Researcher: The target is a 6-phosphogluconate dehydrogenase NADP-binding domain-containing protein from Bordetella.

Target sequence: MDTISIIGLNDTGAHAARQLLACQPDCDITVYDRDPLRGEAFRGQATLAGSPAEALRESRLIVLALSDPHEIDRVLRRYSDGDVTVTLRGKQVLDLCPHAGDWGRQLAHAIRAAGADYRPSTARELPGLIAGAVSARSP

Starting minibinder sequence: GKEEIEKLIQEALALFKENGVELSEKKRNLVRNIAALFAEEGIEPEVILAGFRRVAKDPAMLDMAPAYIWQEADKYEKAQKKKKGA

In silico complex, binder last:
Amino acid sequence: MDTISIIGLNDTGAHAARQLLACQPDCDITVYDRDPLRGEAFRGQATLAGSPAEALRESRLIVLALSDPHEIDRVLRRYSDGDVTVTLRGKQVLDLCPHAGDWGRQLAHAIRAAGADYRPSTARELPGLIAGAVSARSP
Amino acid sequence: GKEEIEKLIQEALALFKENGVELSEKKRNLVRNIAALFAEEGIEPEVILAGFRRVAKDPAMLDMAPAYIWQEADKYEKAQKKKKGA
């Protein structure tokens, strides 16, 4: 049983959550958004995390769907484009709302320095990435 | 509509039957959920069925059906773009 956390439930993040819930019934899904009303749409289907820290603890695979750089920094406890101060060791971060330019490049570097594999991704790529990881572990 | 999605679901289930595969109730529900998801995304029924054909002989691979449907959708969209560009 694999566990996936989705941080951010904007249109992109909510779409990703619905897709994984429909297509990956054996994965446990945790969702987090700072607006708890967005999480309520998933009650009974996913675990509703009360904080970004809880969502990060629940899963190795993190789907990041946050378009606001300030919110990304709050989730990762990053100050002024600095280091990520939460540990991400052993995690894979799939960023569905990647940012262009220097800020985006610095974020990717900071996430990798915190121990995660970081990949800008799309909602279409997500099912293959999840299913491929499960299949690779099967004898 | 709902009638079109149900027809698609029955066509997808029939692909497994035609290949001599009996699906458990859990796997039949997964086929239903996947077909409905992609239909609601606006993916053409022929594309959805093409993806299911790639797993119809081996129900253990059913969790790959969404990935295959997206691959078929990419092929379809590229083919349409090539027709317009020619």

Modeller: All the structures and binding effects discussed here are predicted by computation, and none is measured.

Researcher: The first step is D74V, in the binder's helix 4, where Asp74 forms a salt bridge with target Arg124. How does valine fare?

Modeller: It is disfavored by the calculation, so the starting sequence remains the working design. No reliable binding arrangement emerges for the variant. Valine cannot pair with arginine's positive charge, and its branching next to the backbone suits helices poorly, so either could contribute.

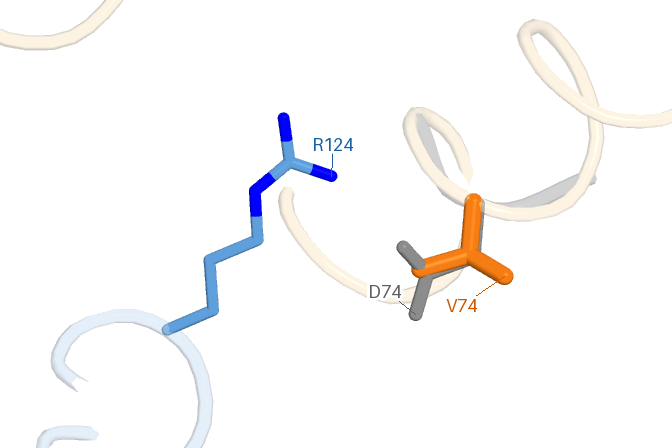
D74V is laid onto the earlier design's pose by target Arg124, with the old side chain gray, the new one orange and the target blue. These views use one predicted model apiece and draw its polar contacts as dashes; some don't hold up in repeat predictions, and the text doesn't count them.

Researcher: What about D74W, which exchanges the same salt-bridging aspartate for a large aromatic ring?

Modeller: That is inferior by the score, and the binder's placement is uncertain. Tryptophan can stack against arginine in principle, but here that possibility does not seem to make up for the missing charge.

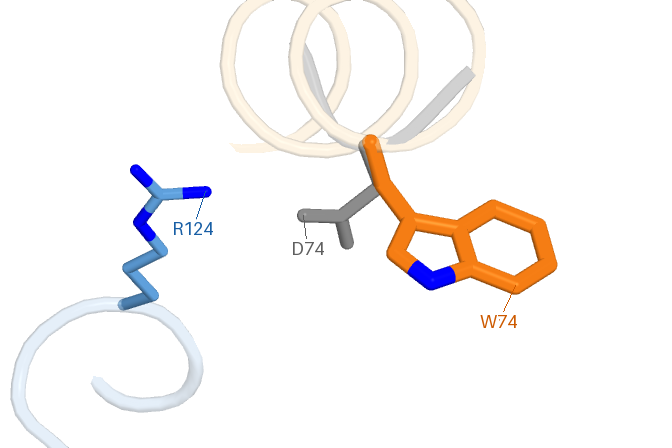
D74W is overlaid on the earlier design's pose, next to target Arg124.

Researcher: Binder Glu77, also in helix 4, makes its own salt bridge with target Arg124. What does E77Q do?

Modeller: The calculation disfavors it and yields no dependable pose. Glutamine keeps nearly the shape of glutamate but is neutral, which suggests that the negative charge near Arg124 is useful.

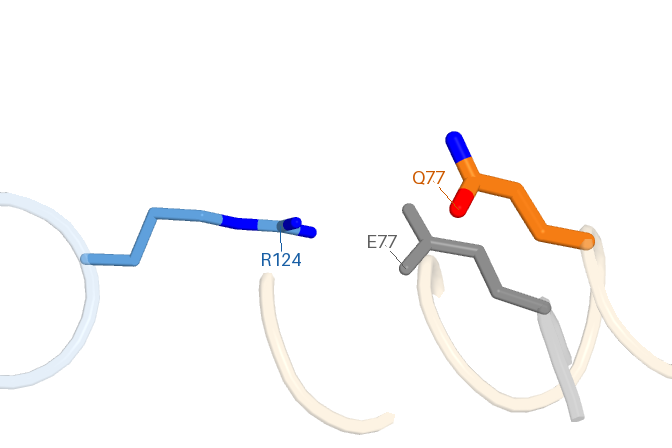
E77Q is shown with target Arg124.

Researcher: In the binder's helix 2, Leu37 rests against target Gln19. How does L37I compare?

Modeller: By the score it is inferior to the working design. The complex is too uncertain to read contacts from. Isoleucine is as large as leucine and similarly hydrophobic, so the likely issue is shape, with the branch sitting closer to the backbone.

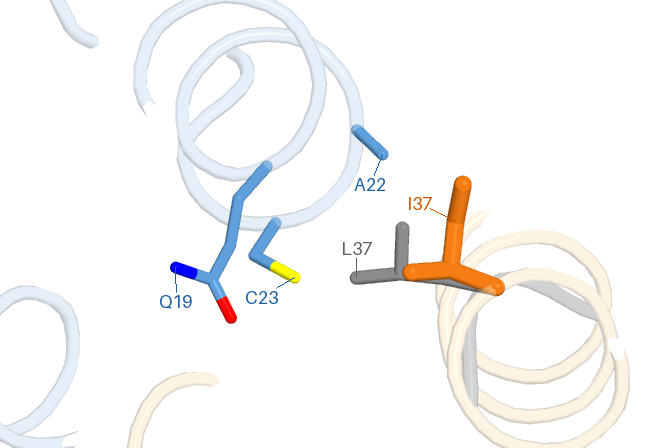
L37I is placed on the earlier design's pose, with target Gln19, Ala22 and Cys23.

Researcher: Binder Asp63, in helix 4, only grazes target Gln24, Ala131 and Ser135. What happens with D63P?

Modeller: This replacement is favored by the calculation and enters the working design. Pro63 itself just brushes Gln24 and Ala131, but binder Asn33 and Leu37 both gain packing against target Ala22. Proline may stiffen the backbone near the start of its helix and adjust how the binder sits, though its own contacts do not explain the gain.

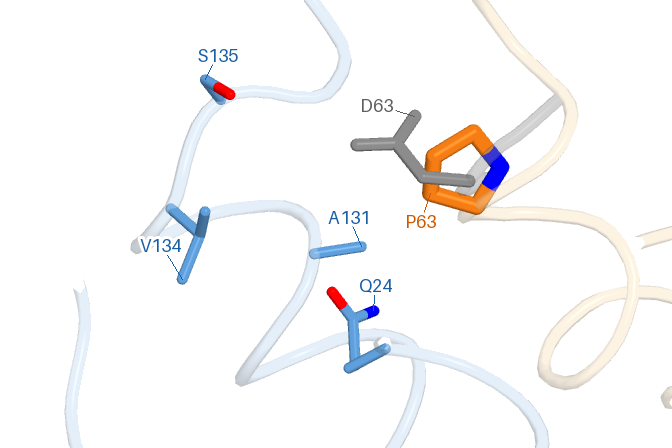
D63P appears with target Gln24, Ala131, Val134 and Ser135.

Researcher: With Pro63 in place, binder Trp70 in helix 4 lies against target His15 and Arg124 and hydrogen-bonds to target Gln19. What is the result of W70D?

Modeller: It is far inferior by the score, with no trustworthy pose. Aspartate is probably much too small to reach across those residues, and it lacks both the broad ring and its hydrogen-bond donor.

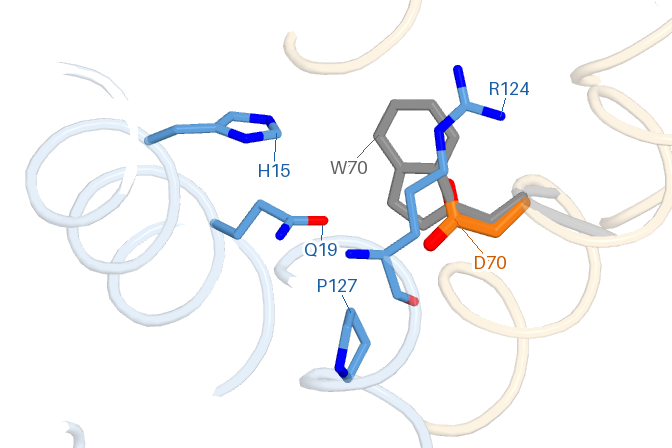
W70D is laid onto the earlier design's pose among target His15, Gln19, Arg124 and Pro127.

Researcher: And W70E, which puts a longer acid in place of that tryptophan?

Modeller: The calculation strongly disfavors it too, and again cannot place the binder reliably. Neither acid stands in for the ring, even with target Arg124 nearby, so this position appears to depend on packing surface more than on charge pairing.

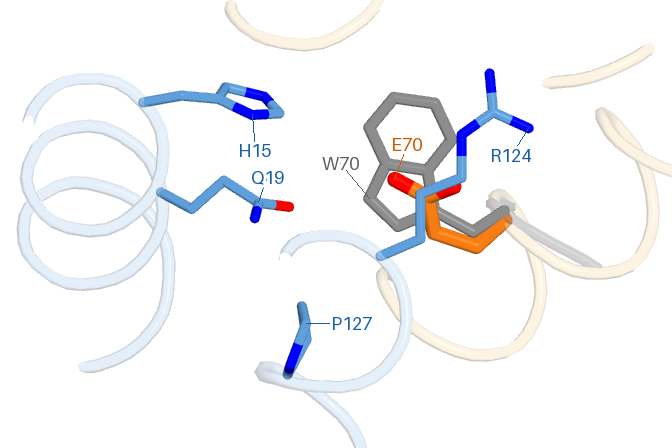
W70E is overlaid on the earlier design's pose, with target His15, Gln19, Arg124 and Pro127.

Researcher: In the working design, binder Asp74 now makes only glancing contact with target Arg124. How does D74R fare?

Modeller: It is heavily disfavored by the calculation, and the binding geometry is unresolved. A positive side chain in the neighborhood of Arg124 may be repelled, since charges interact even without close contact.

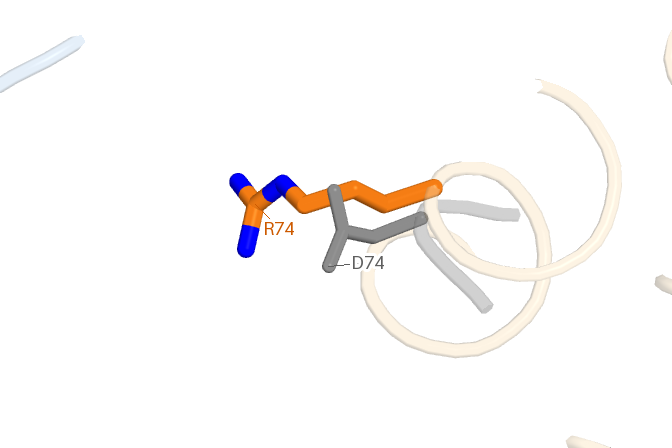
D74R is shown with no target residue near enough to draw.

Researcher: Binder Asn33, in helix 2, sits against target Ala22. What comes of N33F?

Modeller: The score marks it as far inferior. Without a credible pose the reason is a guess, but a phenyl ring may need more room than there is opposite Ala22.

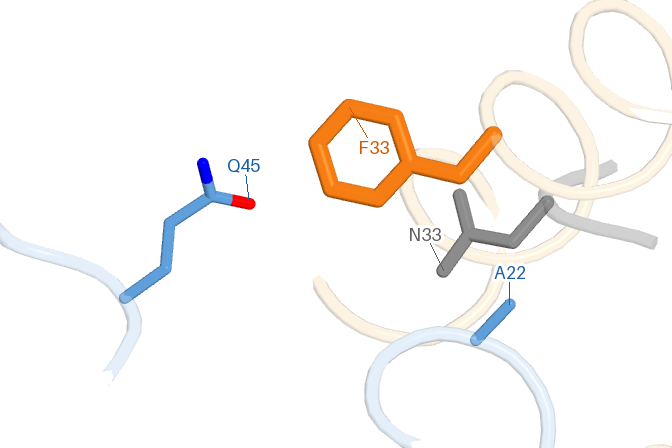
N33F is shown with target Ala22 and Gln45.

Researcher: A turn earlier on that helix, binder Leu30 contacts target Cys23 and Pro25. What does L30F give?

Modeller: It gives a variant strongly disfavored by the calculation, with no well-defined complex. Phenylalanine is hydrophobic like leucine, so its bulk and rigidity are the likelier problem at this spot, where a target helix runs into a loop.

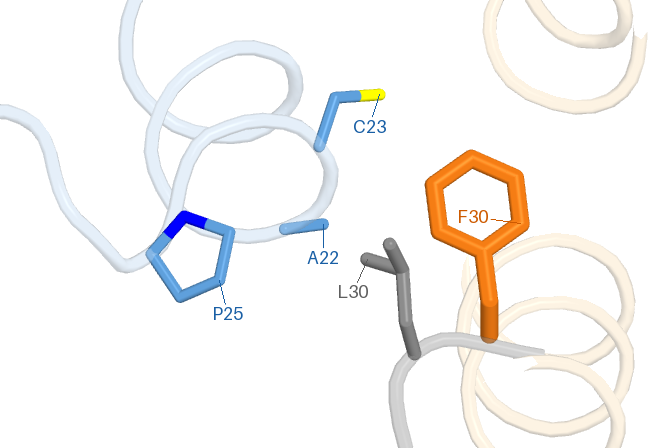
L30F appears beside target Ala22, Cys23 and Pro25.

Researcher: Back at binder Asp74, with its light touch on target Arg124, how does D74Y do?

Modeller: Tyrosine is inferior by the score, and its contacts cannot be assigned with confidence. Valine, tryptophan, arginine and tyrosine all remove the negative charge and all fall behind aspartate, which points to a preference for an acid here.

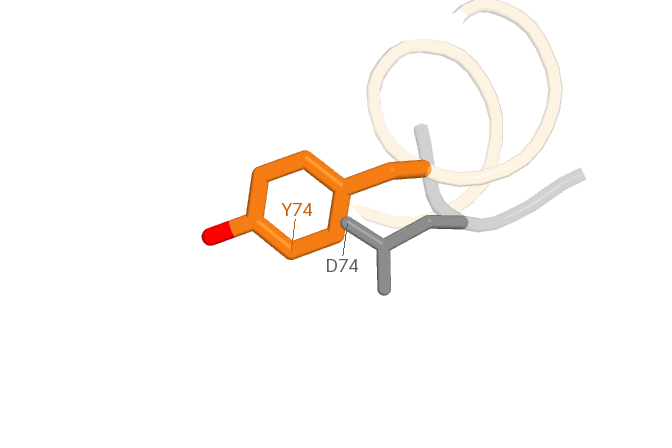
D74Y is shown without target residues, as none lies close enough.

Researcher: Binder Met61, in helix 4, has no consistent contact with the target. What is the effect of M61Y?

Modeller: The two are about level by the score, so the working design keeps methionine. Tyrosine finds no lasting partner on the target either, which is probably why the exchange matters so little.

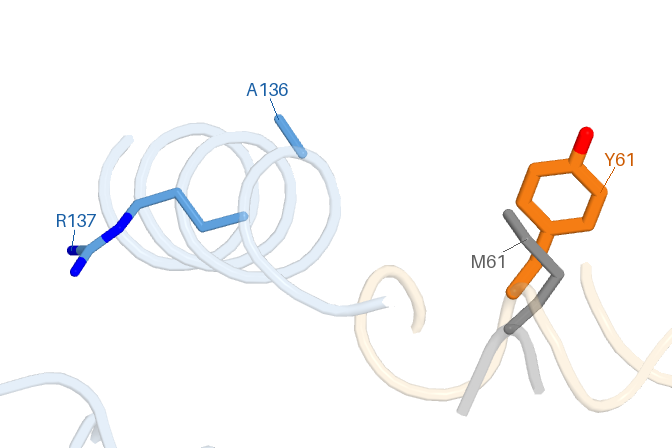
M61Y is drawn with target Ala136 and Arg137.

Researcher: L30Q puts a polar side chain where binder Leu30 meets target Cys23 and Pro25. How does that step turn out?

Modeller: It is strongly favored by the calculation and joins D63P in the working design. Gln30 still lies against Pro25 and now hydrogen-bonds to the backbone of Cys23. Binder Ile34 gains packing on target Ala22 and Cys23, while binder Leu37 loses Ala22 and binder Glu41 loses its hydrogen bond to target His15. Backbone groups at a helix end often lack partners, and a slim, flexible amide can plausibly supply one where leucine and phenylalanine cannot.

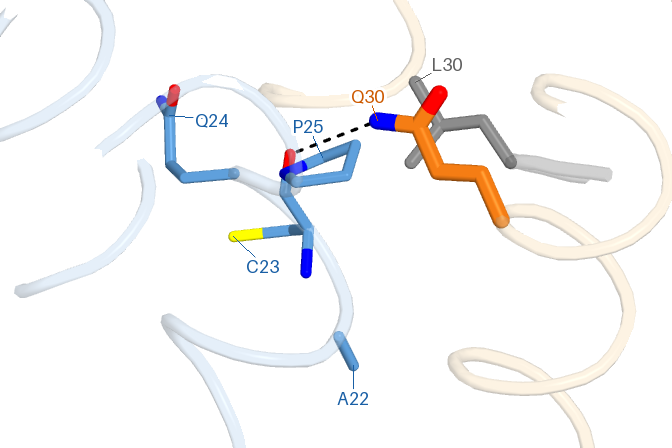
L30Q is shown with target Ala22, Cys23, Gln24 and Pro25.

Researcher: Binder Glu41, in helix 2, now forms a salt bridge with target Arg18. What about E41H?

Modeller: That replacement is inferior by the score. His41 settles against target His15, and the bridge is gone. The ring contact is apparently worth less than an acid's pairing in this patch.

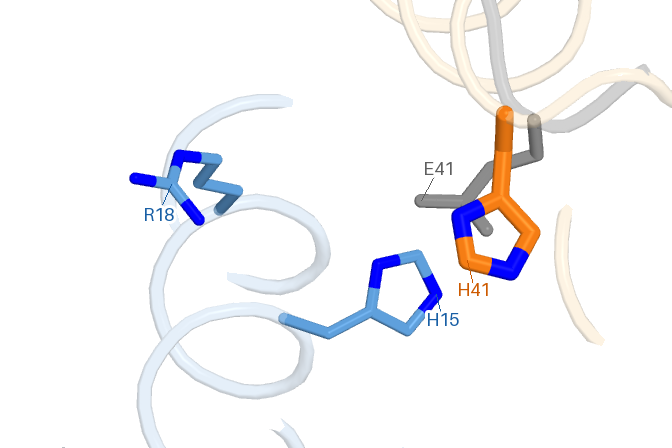
E41H appears with target His15 and Arg18.

Researcher: Binder Lys26, in helix 2, leans on target Pro25 and makes a salt bridge with target Asp26. What follows from K26E?

Modeller: The calculation disfavors it by a wide margin. Glu26 holds no stable contact with the target, and binder Met64 loses its packing against target Ala131. The reversal probably turns attraction to Asp26 into repulsion, with effects that reach the binder's other contacting helix.

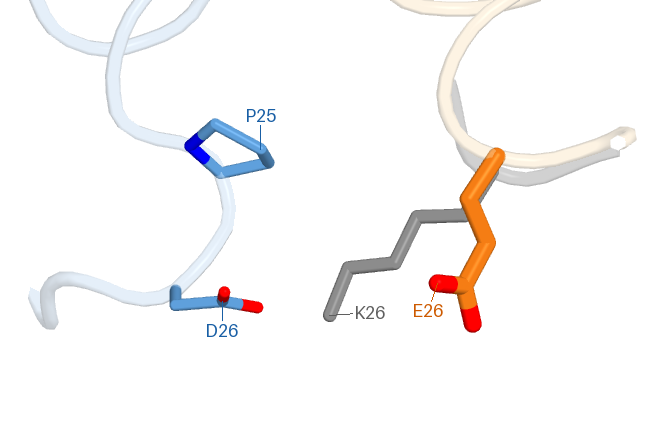
K26E is shown with target Pro25 and Asp26.

Researcher: Binder Met64 itself, in helix 4, covers target Gly128 and Ala131. How does M64N compare?

Modeller: It comes out far inferior by the score. Asn64 scarcely reaches either residue, although binder Lys26 adds packing against target Asp26. Glycine and alanine leave a shallow, largely nonpolar surface on the target helix, which likely suits long, flexible methionine better than a short polar amide.

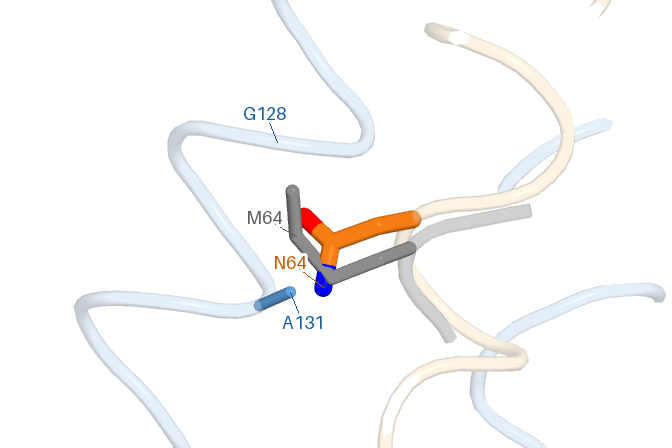
M64N is drawn beside target Gly128 and Ala131.

Researcher: Binder Leu37 now lies along target Arg18 and Gln19. What happens with L37S?

Modeller: Serine is strongly disfavored by the calculation. It only skims target Gln19 and Cys23. Binder Glu41 trades its bridge to target Arg18 for a hydrogen bond to target His15, and the backbone of binder Pro63 gains one to target Gln24. Meanwhile binder Ile34 loses target Ala22, and binder Trp70 loses His15. Leucine seems to support the packing around it, and the added hydrogen bonds do not compensate.

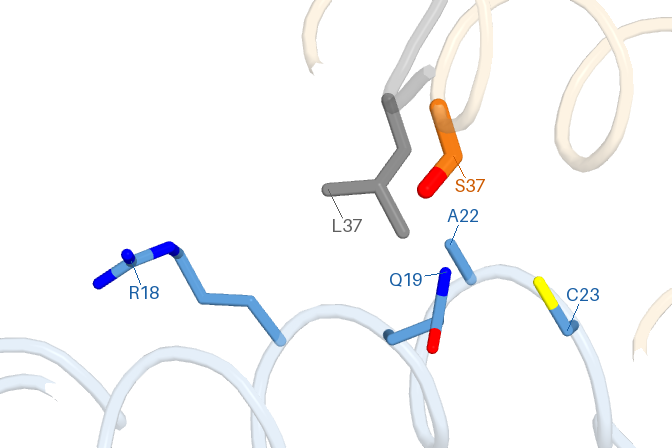
L37S appears with target Arg18, Gln19, Ala22 and Cys23.

Researcher: Its neighbor in helix 2, binder Phe38, makes marginal contact with target Gln19. What does F38Y do?

Modeller: It is superior by the score, and the working design takes it on. Tyr38 both packs against Gln19 and hydrogen-bonds to it. Binder Glu41 also switches from its bridge with target Arg18 to a hydrogen bond with target His15. The added hydroxyl probably accounts for the gain, giving the target's amide a partner while preserving the ring.

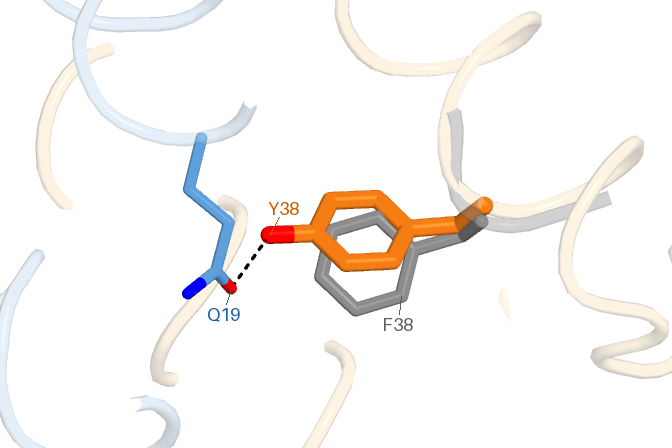
F38Y is shown with target Gln19.

Researcher: With Tyr38 present, binder Leu37 still rests on target Arg18 and Gln19. How does L37A fare?

Modeller: The calculation disfavors it heavily and offers no reliable pose. Alanine is very comfortable in helices, so the loss more likely reflects missing side-chain bulk. Together with serine and isoleucine, it suggests that both the size and the shape of leucine matter.

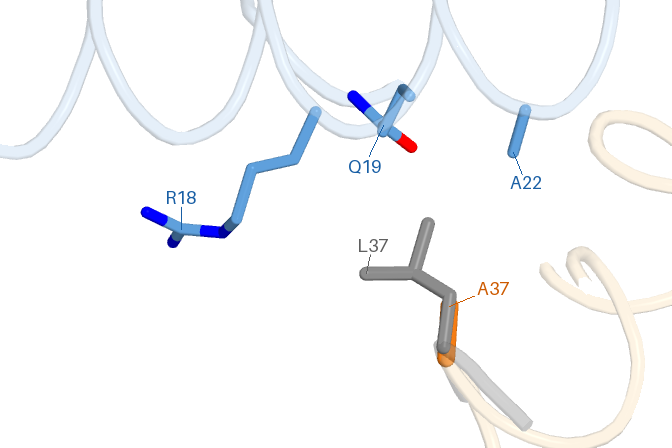
L37A is laid onto the earlier design's pose, with target Arg18, Gln19 and Ala22.

Researcher: Which design ranks highest overall?

Modeller: The one carrying D63P, L30Q and F38Y. It is far superior to the start by the score, and its interface is predicted with confidence.

Final sequence: GKEEIEKLIQEALALFKENGVELSEKKRNQVRNIAALYAEEGIEPEVILAGFRRVAKDPAMLPMAPAYIWQEADKYEKAQKKKKGA

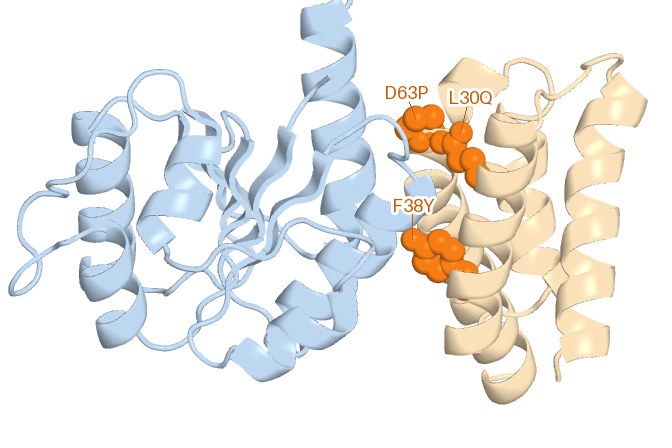
The whole final complex is shown with the target pale blue, the binder pale orange and the side chains that differ from the start as orange spheres.

Researcher: What does this target want from a binder?

Modeller: Along the binder's helix 2, the predictions favor close packing combined with well-placed polar groups. Gln30 reaches the backbone of target Cys23, Tyr38 hydrogen-bonds to target Gln19, and Leu37 fits against target Arg18 and Gln19. Binder Asn33 and Ile34 cover target Ala22, though no step varies Ile34.

On helix 4, they favor a large aromatic, Trp70, across target His15, Gln19 and Arg124, and a long nonpolar residue, Met64, over target Gly128 and Ala131. Proline is preferred to aspartate at binder position 63, beside target Gln24. Binder Pro66, which no step varies, lies against target Cys23 and Pro127, while binder position 61 accepts methionine or tyrosine.

Around these contacts, the predictions favor complementary charges: binder Lys26 opposite target Asp26, binder Glu41 near target His15 and Arg18, and binder Asp74 opposite target Arg124. An acid is also preferred at binder position 77 in the starting design, although its bridge is not among the final contacts. The changes to avoid, as computed, are removing or reversing these charges, putting phenylalanine at binder position 30 or 33, shrinking or reshaping Leu37, and exchanging Met64 or Trp70 for smaller polar side chains.